# Side chain by side chain: a minibinder for a secreted actinomycete protein

The target was a secreted protein from Actinomycetes, possibly just one domain of it. Its binding site spanned several strands and neighboring loops, with a mix of aromatic, aliphatic and charged side chains.

Target sequence: MRSRVGTFLATSALVVGTSLTLGATDAAAADFTFSKSGVSADGSFDVKVYYGGDHAGTMEWNGDPSGSEPGDAFRVKDVLADGFGIEARMIDPTTGRSATTRGEPSPYTSGWNTGNLDEGTEVFIQVCAVKGTGAWCSIAYQGHA

The binder was a helical, 63-residue miniprotein ending in a loop.

Starting sequence: QNMSKEDLKELDKIRQEVLAKAKSDQDKKSINAMFAKIAKKAKNIEEAKKMVAKHGGYYYHSQ

This is the structural model for those sequences.
Amino acid sequence: MRSRVGTFLATSALVVGTSLTLGATDAAAADFTFSKSGVSADGSFDVKVYYGGDHAGTMEWNGDPSGSEPGDAFRVKDVLADGFGIEARMIDPTTGRSATTRGEPSPYTSGWNTGNLDEGTEVFIQVCAVKGTGAWCSIAYQGHA
Amino acid sequence: QNMSKEDLKELDKIRQEVLAKAKSDQDKKSINAMFAKIAKKAKNIEEAKKMVAKHGGYYYHSQ
């Protein structure tokens, strides 16, 4: 990653969601990558979080109820004991909704964050690996209710 | 919501820069959907840039 040496200055305004070892000199731990599934007909999708290639967590978004799982709902799973939690945030609509594994030992599955968005409402959900005040975040991923 | 043509061109340039860094078709679909929503909601390019930063991008290192 030779091109990153000159641009690692830490507090940059824009960062790409690909696996790369440096956002700053201290950002060696920024080896998180994110993989979004396709969006199902009911608007559902998941995002897998990887740390150094290892599956570290998952965010699940359900557009509609399925079996015992609620619709208009998301949750996060932390599956790797790496000192990071998994946190998801609904960026749009601006609802303040989130789900997190902070403060819980791995493995851990959060409860469902549920809502009552109108059918078909477009949602954008960002997934982050979190530790203390730090967060390493994906782009906001699109699905619908 | 009613960004000028000049502001929309600048936003499109930013979108192309983000797309060039995207690693998958699923990421590109989400990026395009995000920018389409920002183009409809933002009053000007300054507000649009804040929305782009808030939605993350790729290497987002803290809020």

All structures and outcomes here were computed, so experiments might show different effects on binding. Each round made substitutions in the best design so far and was compared with it.

## Helix 2 and the tail

Round 1 combined A33W with H61T and was predicted to be severely damaging. On helix 2, the binder's A33 had rested against target F124 and Q142, while H61, in the tail, only grazed target A135 and W136. The variant could not be placed reliably. Tryptophan may have been too bulky, though neither substitution was tested alone.

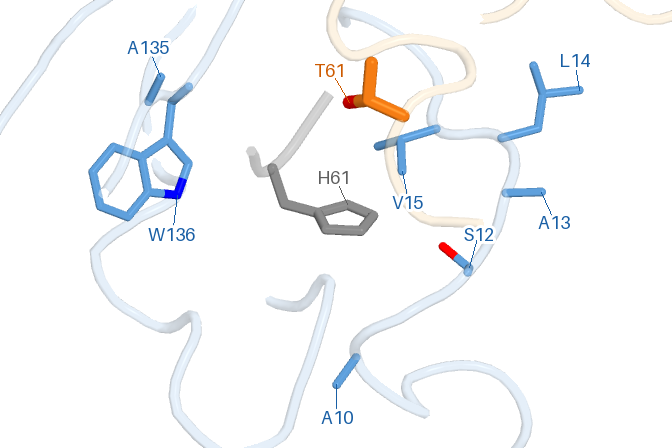
H61T overlaid on the earlier pose near target V15, A135 and W136, with the old side chain gray, the new one orange and target residues blue. Only one of the repeated predictions is pictured each time, with dashes for its possible hydrogen bonds; the text counts only contacts that most of the models share.

In round 2, I31R and Y59F gave much lower predicted affinity. The binder's I31 had leaned on target I139, and Y59 in the tail had skimmed target V15 to T18. No dependable complex emerged. Replacing a hydrophobic contact with a charge seemed a likelier cause than removing a peripheral hydroxyl.

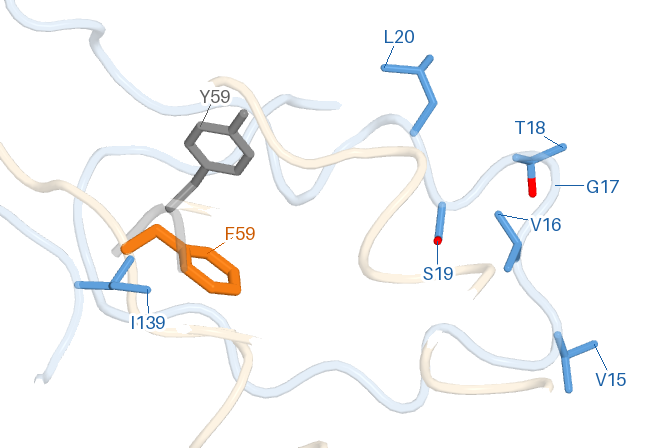
Y59F with target V15 through L20 and I139.

K41H and Y58V, in round 3, were predicted to be neutral. Helix 2 lost its salt bridge from K41 to target D92, and the tail lost the contact from Y58 to target V15, suggesting that neither was essential. As the binder shifted, its S30 took over from Q26 in hydrogen bonding to target K36. The pair was not kept.

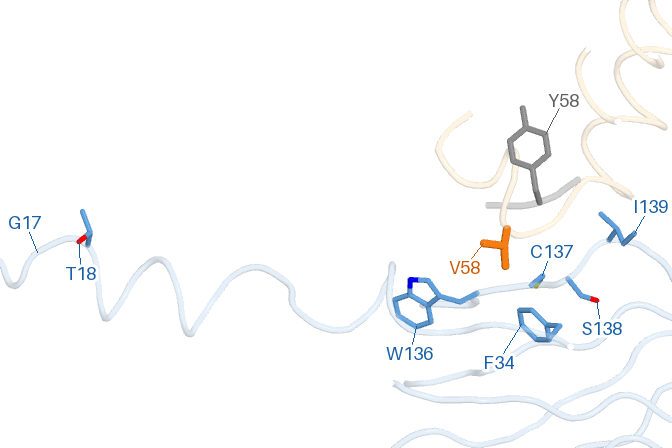
Y58V with target G17, F34 and C137.

Round 4 brought S30V, A33Y and Q63W, together predicted to be highly deleterious. The binder's S30 had touched target Y141 and hydrogen bonded to the backbone of Q142, a bond valine's side chain cannot make. Tyrosine put a large ring where A33 had met target F124, while the terminal Q63 had only brushed target T133 and A135. With no reliable placement, the cause remained uncertain.

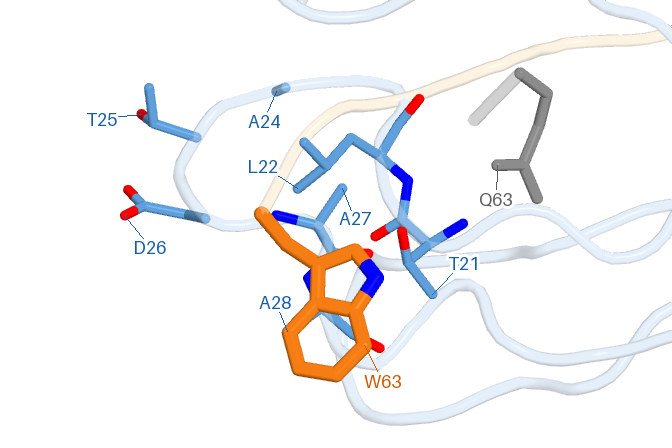
Q63W overlaid on the earlier pose near target T21, L22 and A24 through A28.

Y59W alone, in round 5, was predicted to be tolerated. The tyrosine's faint contact with target V15 to T18 vanished, and tryptophan found no lasting partner. Target K36 again switched its hydrogen bond from binder Q26 to S30. The substitution was not carried forward.

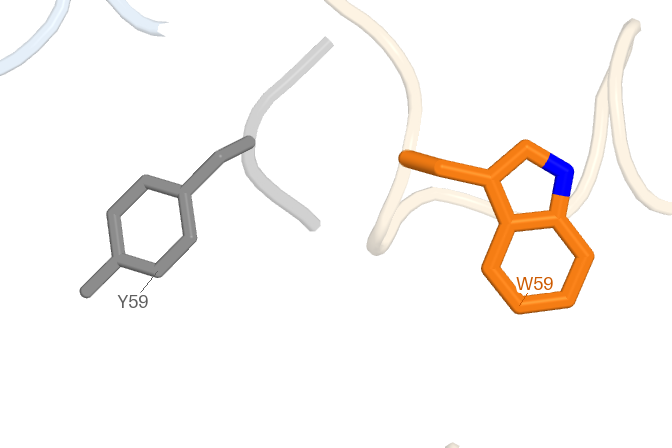
Y59W, with the old binder overlaid on the new pose and no target residue near enough to draw.

Round 6 paired G57K with Y59I, and predicted affinity was lower. Both tail positions had been marginal, with G57 just reaching target S138 and I139, so their contacts did not explain why the variant lacked a credible pose. The loop may have needed glycine's flexibility. The starting sequence remained the best design so far.

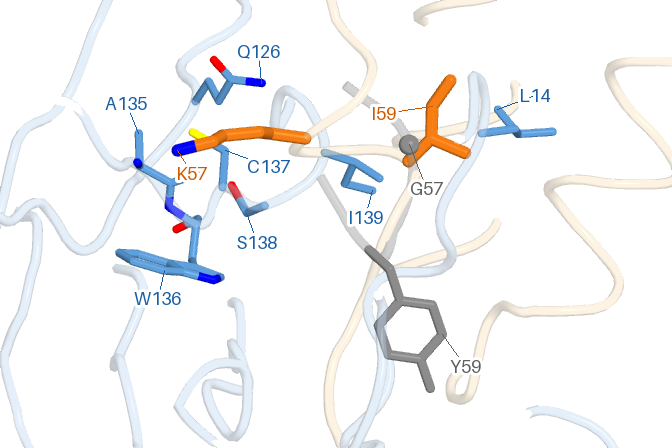
G57K and Y59I overlaid on the earlier pose near target Q126 and A135 through I139.

## Around target K36, F124 and C137

The single substitution of round 7, S30D, was predicted to be beneficial. Aspartate kept serine's contact with target Y141 and its hydrogen bond to the Q142 backbone, while adding packing against Q142 and a salt bridge to target K36. The binder moved, costing Q26 its hydrogen bond to target K36 and contact with target S37, and separating A33 from target Q142. The new charge pair probably outweighed those losses, and S30D was kept.

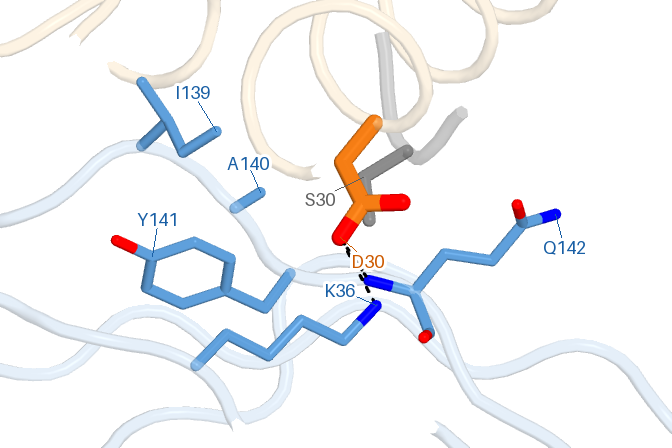
S30D with target K36, Y141 and Q142.

Round 8 added K37M and H55Y, and predicted affinity was higher. On helix 2, K37 had formed salt bridges with target D92 and E122. Methionine gave these up but still lay against D92 and F124, where a flexible, nonpolar chain may have suited the aromatic ring. On helix 3, Y55 retained histidine's contact with target I91 and restored a backbone hydrogen bond to target A140 seen in the starting design. Binder A33 regained target Q142, while binder D27 and I31 left target I139. Both substitutions were carried forward, with the credit shared.

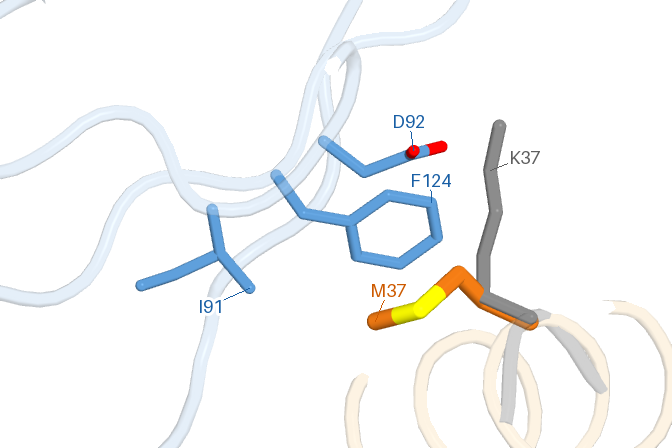
K37M with target I91, D92 and F124, the old binder overlaid on the new pose.

In round 9, D12E, K54A and Y58E were together predicted to be advantageous. Position 12, on helix 1, had no stable target contact before or after. Position 54, on helix 3, bonded to target Q126 through its backbone, which alanine preserved. In the tail, Y58 had scarcely reached target C137, whereas E58 formed a backbone-to-backbone hydrogen bond with it. That bond was a plausible contributor, although no variant isolated it. All three joined the best design so far.

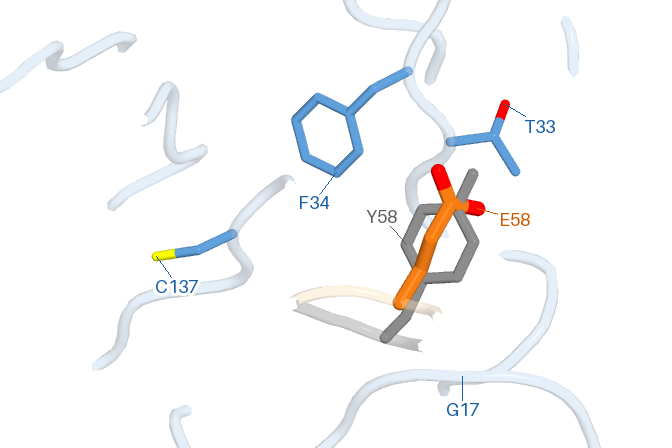
Y58E with target T33, F34 and C137, the old binder overlaid on the new pose.

## The faces of helices 2 and 3

Round 10 tested M37E, which was predicted to be very harmful. Glutamate still touched target F124 but brought a negative charge close to target D92 and E122. The pose shifted, and binder M34 lost target A140. Repulsion was the likely problem, and new contacts from binder D27 and Y55 apparently did not offset it.

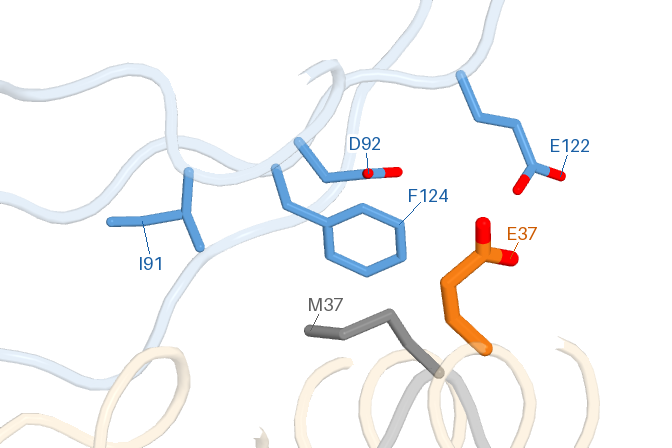
M37E with target D92, E122 and F124.

With Y55N, G56V and H61N in round 11, predicted affinity was far lower. N55 kept the contact with target I91 and the backbone bond to A140. V56, like glycine, only grazed target I139, and position 61 stayed unengaged. The contacts therefore explained little, although losing a ring or crowding the end of helix 3 might have mattered.

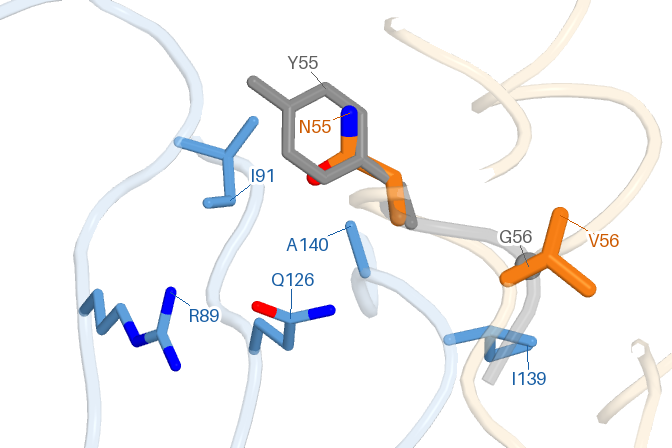
Y55N and G56V with target I91, I139 and A140.

Round 12, Q26E with D30E, was predicted to be deleterious. Binder Q26 had rested on target K36, and E26 lost that contact. E30 preserved aspartate's interactions, including the salt bridge, but in a shifted pose. Either the missing contact or the longer acid could have been responsible.

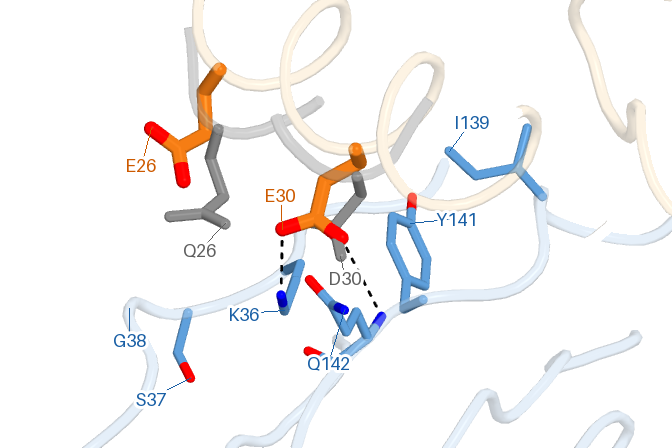
Q26E and D30E with target K36, Y141 and Q142.

D30E returned alongside M37I in round 13, a pairing predicted to be strongly damaging. E30 again held the salt bridge and also reached target I139. Binder I37 touched target F124 but no longer D92, and binder M34 lost target A140. Isoleucine branches near the backbone and may have lacked methionine's reach, though D30E could have shared the blame.

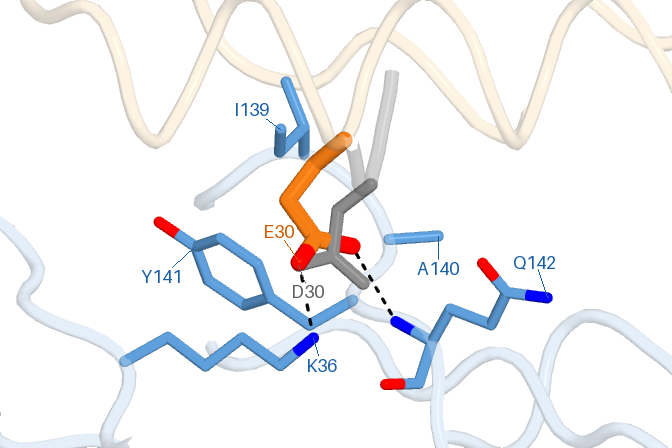
D30E with target K36, I139, Y141 and Q142.

In round 14, A33E was predicted to be harmful. Alanine had fitted against target F124 and Q142, but glutamate kept only Q142. Binder Q26 and D30 also stopped packing against target K36, and D30 lost its bond to the target's Q142 backbone. Together with the tryptophan and tyrosine variants, this suggested that helix 2 needed a small residue here to sit close.

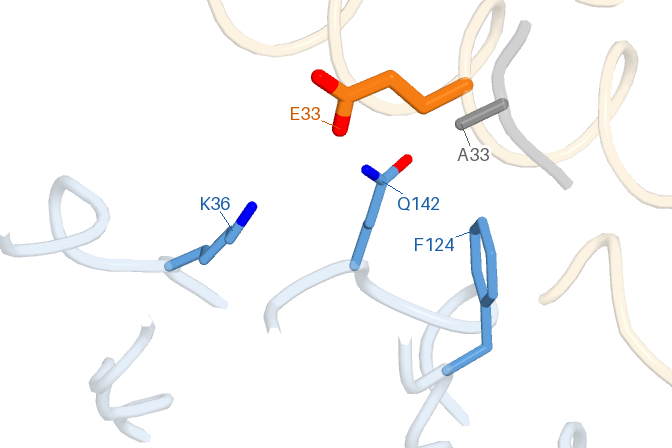
A33E with target K36, F124 and Q142.

## The binder's loops and helix 2

Round 15 combined K23R and M37V, giving much lower predicted affinity. In the loop before helix 2, K23 had hydrogen bonded to the backbone of target F34; arginine instead lay against target T33. Binder V37 kept both of methionine's partners, and I31 regained target I139. The lost bond or valine's weaker preference for helices could have explained the drop.

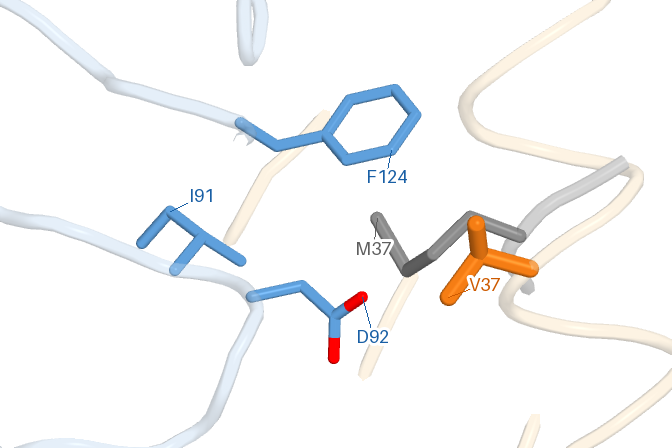
M37V with target I91, D92 and F124.

D27E and G57S, in round 16, were predicted to be highly deleterious. On helix 2, D27 had brushed target I139 and Y141, while E27 made no lasting contact. S57 stayed as peripheral as glycine, but the backbone bond to target C137 passed from binder E58 to Y59, which lost its hold on target I139. This slip of the tail may have been costly, despite some new packing by binder Y55 and E58.

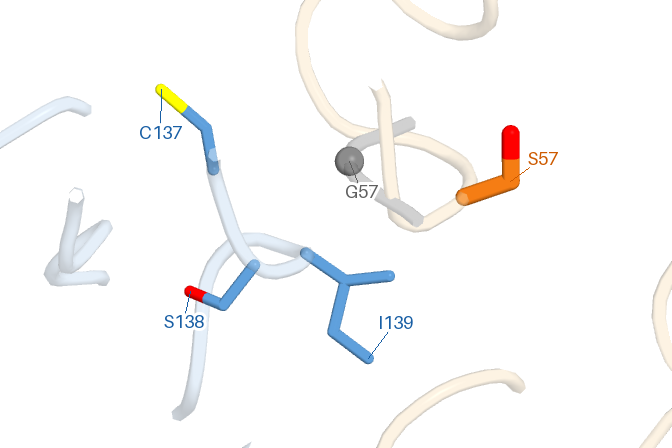
G57S with target C137, S138 and I139.

Round 17 tried D27E, G57S and E58Q, and predicted affinity was lower than for the best design so far. E27 again had no steady partner, while S57 bonded to the backbone of target C137. Q58 exchanged the C137 bond for contact with target S138 and hydrogen bonds to Y141 and the I139 backbone. Meanwhile, binder Q26 left target K36, and D30 lost its bond to target Q142. The drop was smaller than in round 16, so glutamine's contacts may have partly compensated.

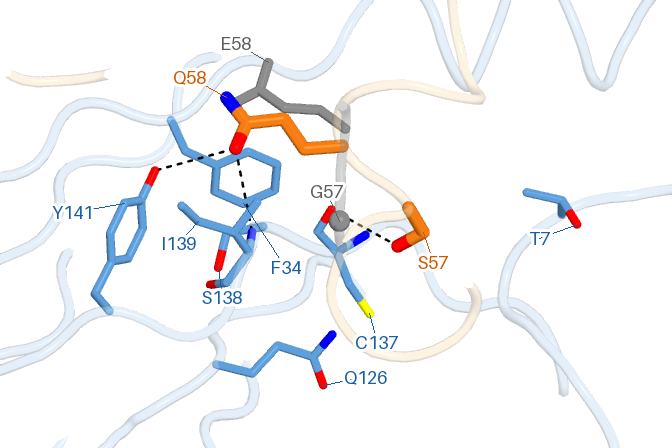
G57S and E58Q with target C137, S138, I139 and Y141.

## The whole interface

The best design overall came from round 9 and carried D12E, S30D, K37M, K54A, H55Y and Y58E. Its predicted affinity was far higher than the starting design's, and its interface was modelled with confidence.

Final sequence: QNMSKEDLKELEKIRQEVLAKAKSDQDKKDINAMFAMIAKKAKNIEEAKKMVAAYGGEYYHSQ

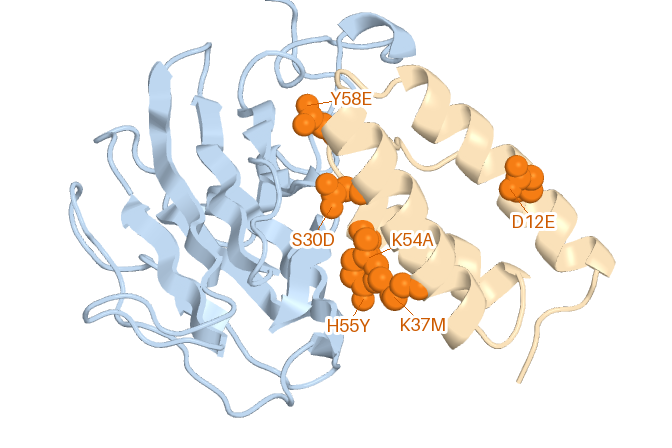
The final complex, with the target pale blue, the binder pale orange and side chains that differ from the start as orange spheres.

The predictions favored an interface built on binder helix 2: aspartate at 30 to pair with target K36, a small alanine at 33 against target F124 and Q142, and a flexible, uncharged methionine at 37 beside target F124. They also favored designs with tyrosine at 55 against target I91, and with backbone hydrogen bonds from binder positions 54, 55 and 58 to target Q126, A140 and C137. Binder K23, Q26, D27 and the glycines at 56 and 57 looked worth keeping, although each was changed only in combination.

The clearest things to avoid were glutamate at binder position 37, next to the target's acids, and glutamate at 33. With less certainty, the predictions also disfavored large rings at 33, isoleucine or valine at 37, arginine at 31, and valine or the longer glutamate at 30.